# Designing a helical minibinder for a Xanthomonadaceae STAS domain

Target, a STAS domain-containing protein from Xanthomonadaceae: MTALSLPADLGIEHVSGLQQLLSAHVDDAQALELVASDVRRVHAAGVQLLHAFACERAQHGHPTLVTQASPVLVDALRLLGLAASLGVDAPSDSTGDSV

Starting minibinder, 81 residues: SRRREEEERRREEGMRRMAENLVEEAKENYPEEELPLEEMRAMREAAERGDLEGFQRIFRKVLPVIHRLMRRLFRELRRRQ

In silico complex, binder last:
Amino acid sequence: MTALSLPADLGIEHVSGLQQLLSAHVDDAQALELVASDVRRVHAAGVQLLHAFACERAQHGHPTLVTQASPVLVDALRLLGLAASLGVDAPSDSTGDSV
Amino acid sequence: SRRREEEERRREEGMRRMAENLVEEAKENYPEEELPLEEMRAMREAAERGDLEGFQRIFRKVLPVIHRLMRRLFRELRRRQ
């Protein structure tokens, strides 16, 4: 499994750099781990880029997993309804615990 | 309950912010004629009324369009290298 660290800022000003980083791995047959422990700022474009990247790899049978997602990233993925598709939202009831 | 109201307020604010960022970022990165602007507008309206399910449902319609645009960009980046 290959591991790749995501940058702290998934905002619009870093999307082209993130896109270039990810494009080097889009065809890698090994399972890819995106380590998200450093992510502190999340915009929709960054999340869409991650989702599109994972979907493109999955179409060719290449697993992608987001690990160690920061609370900021988890919240953004849940708002957009993408947490399960990226393997971030392991418990289905986690939002119920905040009541 | 006050806790539930505060949590709901924060979720609505987060949805609004995300919808606004989505529109702004999409127009910066893609031609407007290729964007699903009606669906993006509908996302903003769902966020304004606090409709999380509607917000997510419409976003799922937006994703395939954005995914198709991003796939084209990934292909072009590989070709140039």

The site is mostly helical. Target residues A44, A45, Q48, L49 and A52 form its middle, next to the loop residue H43. To one side lies a leucine patch of L79, L80 and L82, while other edges offer the hydrophobic I12 and the acidic D27 and E56. The binder meets this surface with helix 1, through residues such as M18, L22 and E25, and with helix 3, from F55 to R78.

All structures and binding outcomes here are computational estimates, and none has been measured. Each design is made from the best one so far, called the reference, and compared with it. The starting sequence is the first reference.

## The leucine patch and the surface around target H43

F55L changes a phenylalanine on binder helix 3 that rests against target L80. The design ranks worse, and the mutation is dropped. No reliable pose emerges, so there are no new contacts to inspect. Leucine is still hydrophobic, but that property alone apparently does not make it a substitute here.

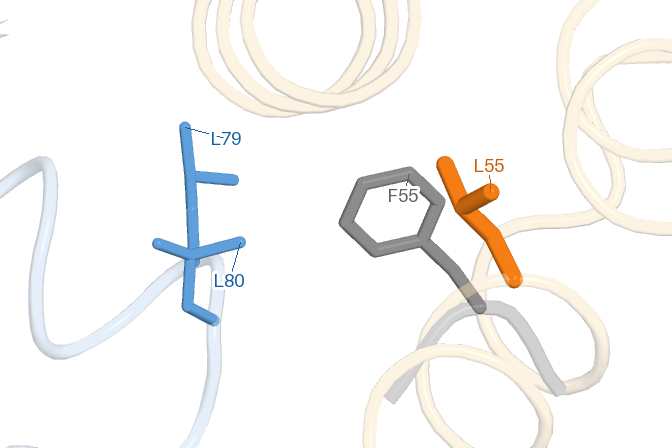
F55L near target L79 and L80, with the variant laid onto the reference pose, the old side chain in gray, the new one in orange and target residues in blue. The close-ups each come from a single predicted structure, whose polar contacts are dashed; some don't hold up in repeat predictions, and the text doesn't count them.

Next door, Q56M replaces a glutamine that hydrogen-bonds to the backbone of target R78 and L79 and touches G81. This also ranks worse, with the binder's placement left uncertain. Methionine has a similar length but no amide to donate hydrogen bonds, so losing the link to the target backbone is a likely cause.

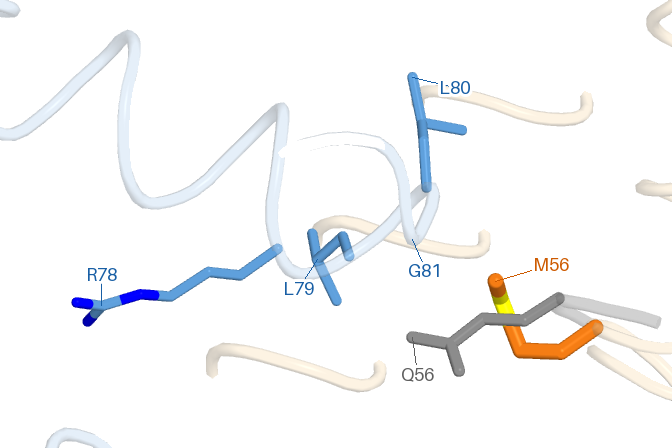
Q56M, laid onto the reference pose, beside target R78, L79, L80 and G81.

E7H/L22S alters helix 1, where E7 has no consistent target contact and L22 leans on target A44. The ranking hardly moves, and the reference stays. Neither new residue holds a steady contact. Binder M18 gains a backbone-to-backbone hydrogen bond with target A44, binder F55 reaches target L79, and binder R78 pairs with target E56, while binder Q56 loses its bond to target R78. These gains may offset the losses.

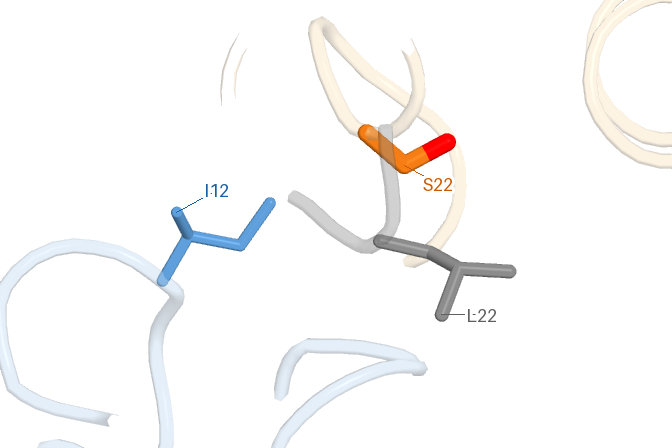
L22S with target I12, the old binder laid onto the new pose.

E7L/Q56S combines a change at the noncontacting E7 with replacement of the glutamine that bonds to the backbone of target R78 and L79. It ranks worse than the reference and yields no dependable pose. Serine can form hydrogen bonds but may be too short to reach that backbone, although an effect of E7L cannot be excluded.

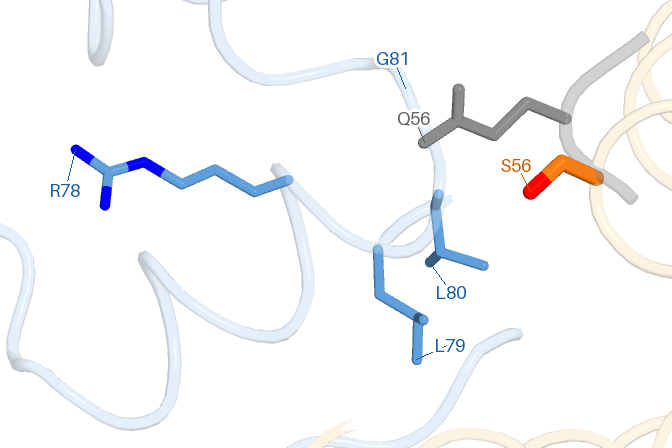
Q56S beside target R78, L79, L80 and G81.

In E25K/E28D, both original glutamates touch target I12, and E25 also lies against target A45 and H43, hydrogen-bonding to the histidine. The pair ranks worse, and the complex cannot be modelled with confidence. Lysine reverses the charge and cannot accept a hydrogen bond, while aspartate shortens the reach toward I12. Either could be responsible.

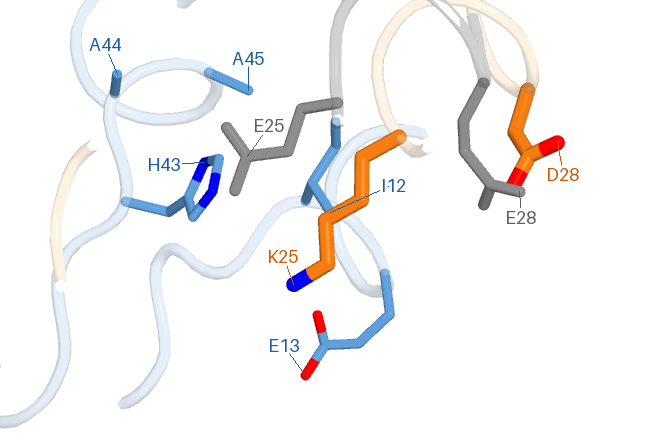
E25K and E28D near target I12, E13, H43, A44 and A45.

N29L/F55Y changes an asparagine with no regular target partner and adds a hydroxyl to the ring that meets target L80. The result is level with the reference, so neither mutation is kept. Binder Y55 still meets L80, L29 only grazes target I12, V15 and A45, and binder F74 picks up target L22. The leucine patch seems to accommodate either aromatic ring.

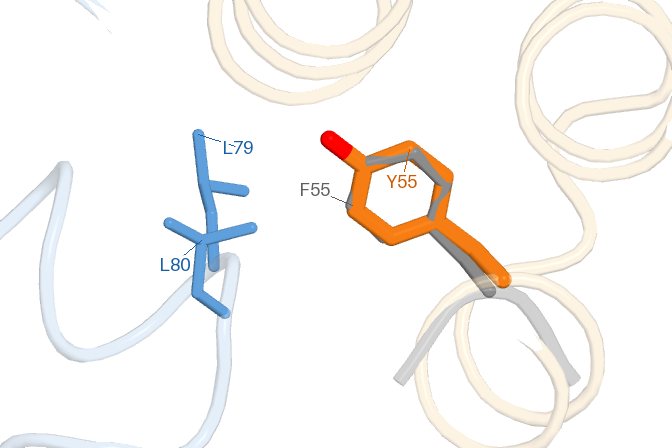
F55Y next to target L79 and L80.

E7I/Q56R again pairs a position away from the target with the glutamine that holds the backbone of target R78 and L79. This design ranks worse and has no convincing docked arrangement. Arginine has hydrogen-bond donors, but its length and charge may not suit the spot. E7I is not tested separately, yet methionine, serine and arginine together suggest that glutamine's particular reach and chemistry matter at binder position 56.

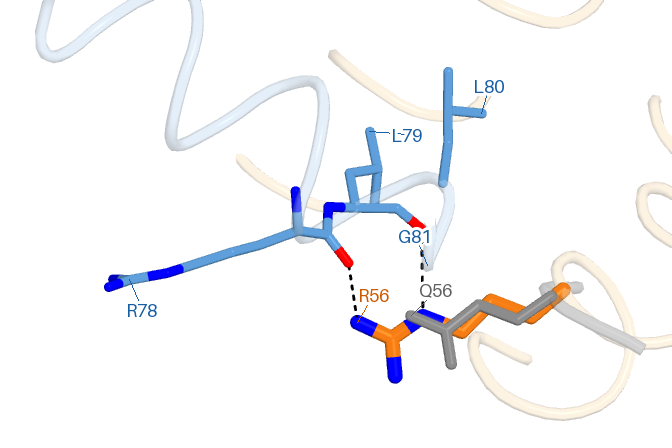
Q56R beside target R78, L79, L80 and G81.

E25R changes only the glutamate that hydrogen-bonds to target H43 and touches I12 and A45. It ranks worse, again without a trustworthy pose. Taken with the lysine design, this suggests that a long, positively charged side chain is poorly suited to this partly hydrophobic surface.

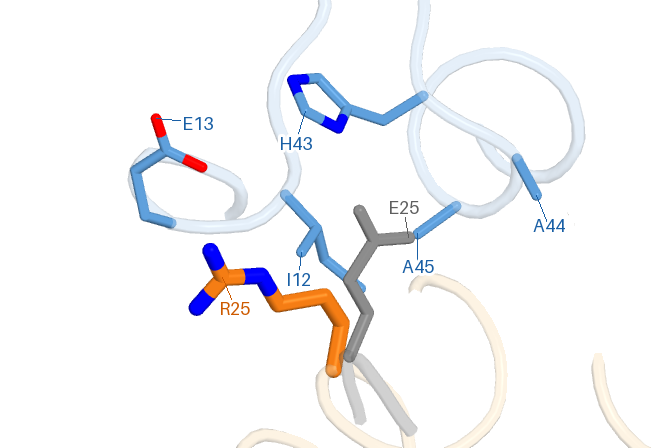
E25R near target I12, E13, H43, A44 and A45.

## Target Q48 and its flanks

L22Y puts a larger, aromatic side chain where the binder's leucine contacts target A44. The design ties with the reference and is set aside. Y22 keeps the A44 contact and reaches target Q48, both touching it and hydrogen-bonding to it. However, binder E25 loses target I12, and binder H67 loses its bond to the backbone of target A52, so the changes may cancel.

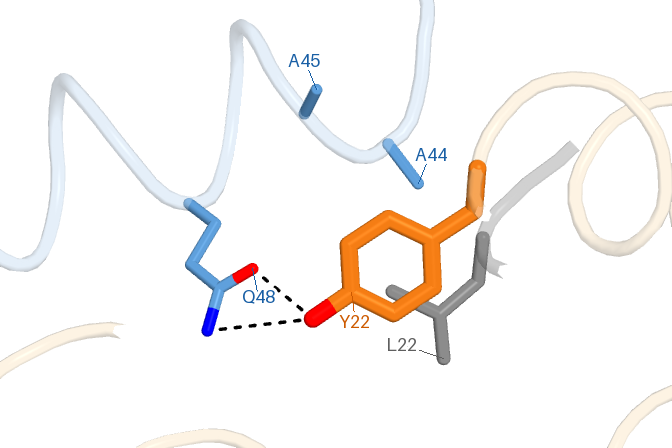
L22Y with target A44, A45 and Q48.

I66P/M70S changes the middle of helix 3, where I66 touches target Q48 and M70 covers target Q48, L49 and A52. It ranks worse, and no pose is well supported. Proline tends to disrupt a helix, and serine removes most of methionine's hydrophobic surface. Both are plausible causes, and this design cannot separate them.

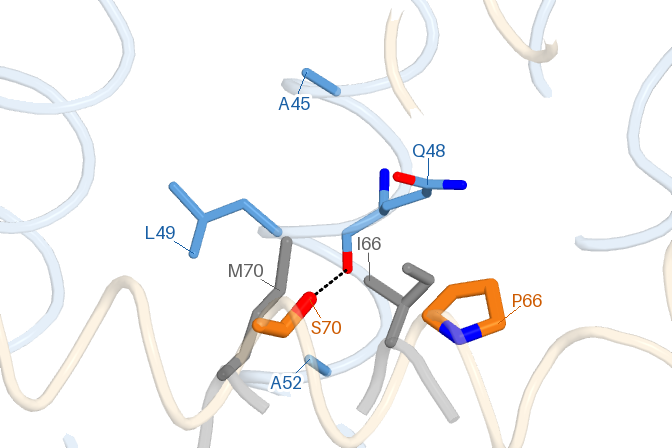
M70S and I66P opposite target A45, Q48, L49 and A52.

F55I swaps the ring lying on target L80 for a branched aliphatic side chain. Its rank is about the same, leaving the reference in place. I55 makes no lasting target contact, and the binder shifts. Binder Q56 loses its backbone bonds and F59 leaves target L82, while binder M70 gains target A45 and binder R71 gains target A52 and C55. The shifted pose may compensate, but the contacts do not explain why isoleucine is tolerated when leucine is not.

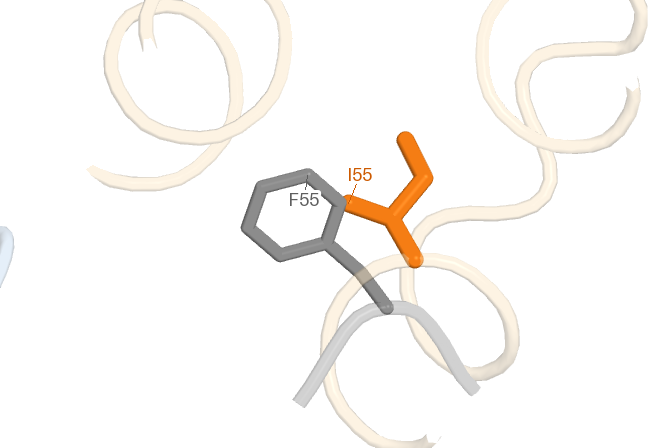
F55I, with the old binder laid onto the new pose and no target residue near enough to draw.

F59Y/H67N changes two residues along helix 3. F59 sits against target Q48, L80 and L82, and H67 touches target A52 and hydrogen-bonds to its backbone. This design ranks far better and becomes the reference, carrying both mutations forward.

Y59 keeps target L80 and now hydrogen-bonds to Q48, while N67 lies against target H51 and A52. Elsewhere, binder M15 and F55 gain target L79, and binder R71 gains target A52. Tyrosine plausibly suits a spot where a leucine adjoins a polar amide, and the smaller asparagine may let the helix settle more closely. Neither mutation is tested alone, so the credit belongs to the pair.

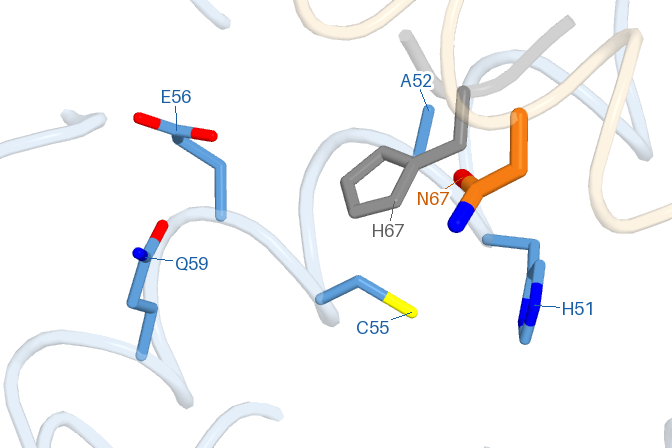
H67N among target H51, A52, C55, E56 and Q59.

## Helix 1 against target I12, H43, A44 and A45

N21E lengthens and charges a binder residue that only brushes target H43 and A44. There is no clear change in rank, and the reference is retained. E21 rests on H43 and hydrogen-bonds to the backbone of A44, but binder E25 loses its bonds to target H43 and the A45 backbone. Farther away, binder M15 loses target L79, while binder F74 and R78 gain target V26 and H60, respectively. The neighboring glutamates may be trading one set of bonds for another.

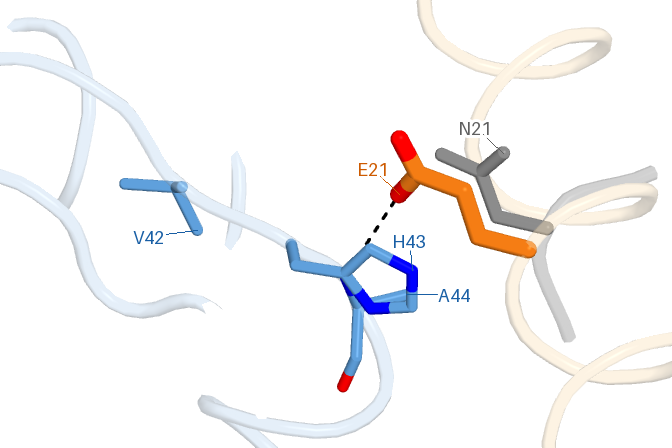
N21E beside target V42, H43 and A44.

E25N/F55I replaces the glutamate that, in this reference, bonds to target H43 and the A45 backbone, along with the ring covering target L79 and L80. The combination ranks worse. N25 touches target I12 and A45 without those hydrogen bonds, and I55 has no stable partner. Binder L63 also loses target H51, and binder R75 loses a bond to target Q59. F55I is neutral in the starting sequence, which casts some suspicion on E25N, but the background now differs and both may contribute.

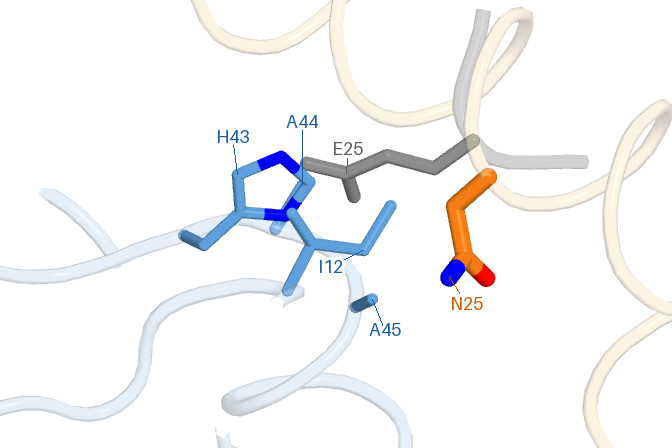
E25N near target I12, H43, A44 and A45.

L22I moves the branch point of a binder side chain that currently touches target A44 and Q48. It ranks better and is carried into the new reference. I22 contacts only A44, while binder L63 gains target L82. A subtle change in how the helices sit could be responsible, though the contacts offer little explanation. With the serine and tyrosine designs both neutral on the starting background, size alone is unlikely to be the answer.

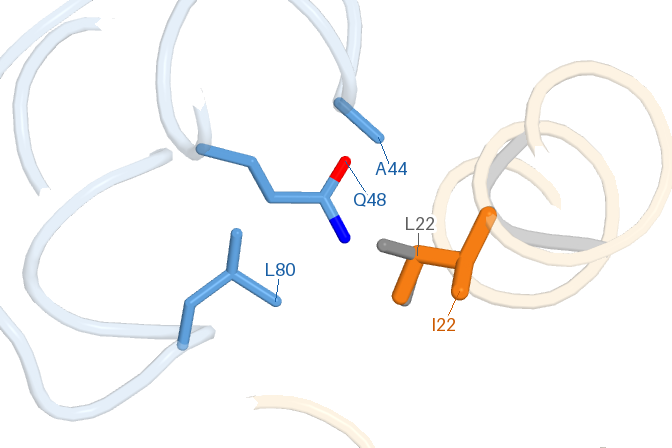
L22I with target A44, Q48 and L80.

N21E/E25Y changes the asparagine that skims target H43 and A44, together with the glutamate that touches target I12 and bonds to H43 and the A45 backbone. The design ranks better, and both mutations join the reference. E21 lies against H43 and bonds to the A44 backbone, while Y25 spreads over target I12, V15 and A45. Binder I66 loses its contact with target Q48.

A reasonable reading is that E21 takes over the polar role while the tyrosine covers hydrophobic surface. N21E alone is neutral on an earlier reference, so the gain probably needs Y25, whether by itself or in partnership with E21.

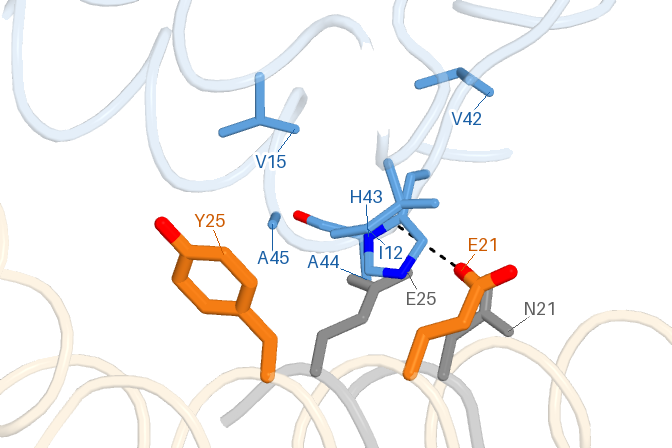
E25Y and N21E with target I12, V15, V42, H43, A44 and A45.

E21Y places a ring where the binder's glutamate touches target H43 and bonds to the A44 backbone. This ranks worse and is not kept. Y21 still touches H43, but the hydrogen bond is gone, and new contacts from binder M15, M18 and F55 to target L79 do not rescue the design. With tyrosine already at position 25, that polar link probably matters more than extra packing.

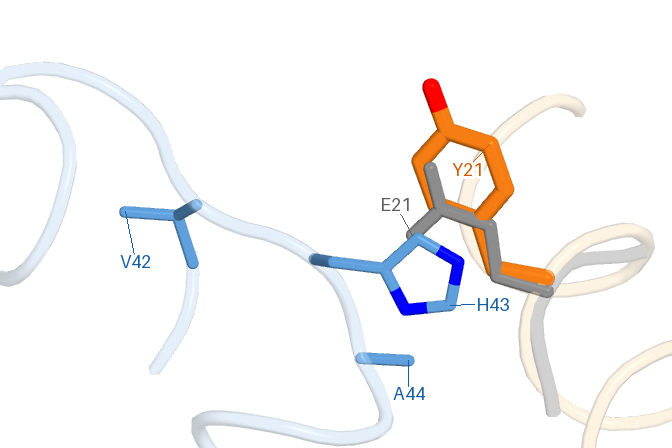
E21Y beside target V42, H43 and A44.

E21Y/Y59W replaces the same glutamate at target H43 and A44, plus the tyrosine that bonds to target Q48 and rests on L80. Against the reference, it ranks far worse. Y21 again only touches H43. W59 stays on L80 and hydrogen-bonds to its backbone, but has no bond to Q48. Binder M18 and F55 gain target L79 and binder I66 regains Q48, whereas binder L63 loses target H51 and M70 loses target A45.

The drop exceeds that of E21Y alone, so tryptophan appears to add its own penalty in this background. The missing Q48 bond or a bulkier ring displacing helix 3 could account for it.

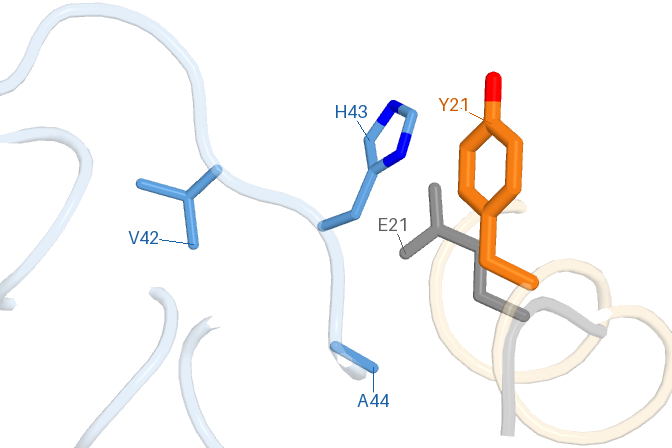
E21Y in the E21Y/Y59W design, with target V42, H43 and A44.

## The whole interface

The best design is N21E/L22I/E25Y/F59Y/H67N, which ranks far better than the start and has a confidently predicted interface.

Its sequence: SRRREEEERRREEGMRRMAEEIVEYAKENYPEEELPLEEMRAMREAAERGDLEGFQRIYRKVLPVINRLMRRLFRELRRRQ

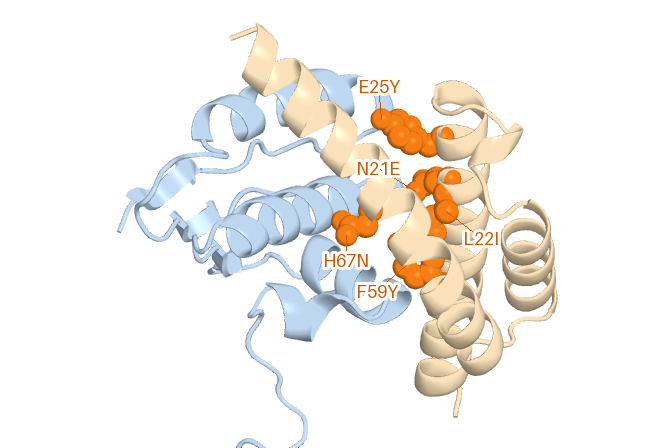
The whole final complex, with the target in pale blue, the binder in pale orange and the side chains that differ from the start as orange spheres.

On binder helix 1, the predictions favor a hydrogen-bond acceptor surrounded by hydrophobic packing. E21 bonds to the backbone of target A44, I22 rests on that alanine, and Y25 covers target I12, V15 and A45. Binder M18, which is never varied, spans target A44, A76 and L80.

On helix 3, they favor an aromatic ring at 55 over target L80, glutamine at 56 for the backbone of target R78 and L79, and the pairing of Y59 and N67 at target Q48 and A52. Binder M70 and F74 supply hydrophobic contact around target L49, and binder R71, R75 and R78 form salt bridges along the acidic edge of target E56 and D27. The roles of these last residues rest mainly on the modelled structure, since none is mutated alone.

The predictions argue against positive charge at binder position 25, leucine at 55, replacing Q56, tyrosine at 21, especially with tryptophan at 59, and proline at 66 combined with serine at 70. Overall, they favor side chains that cover the target's hydrophobic patches while keeping hydrogen bonds to its Q48 and exposed backbone.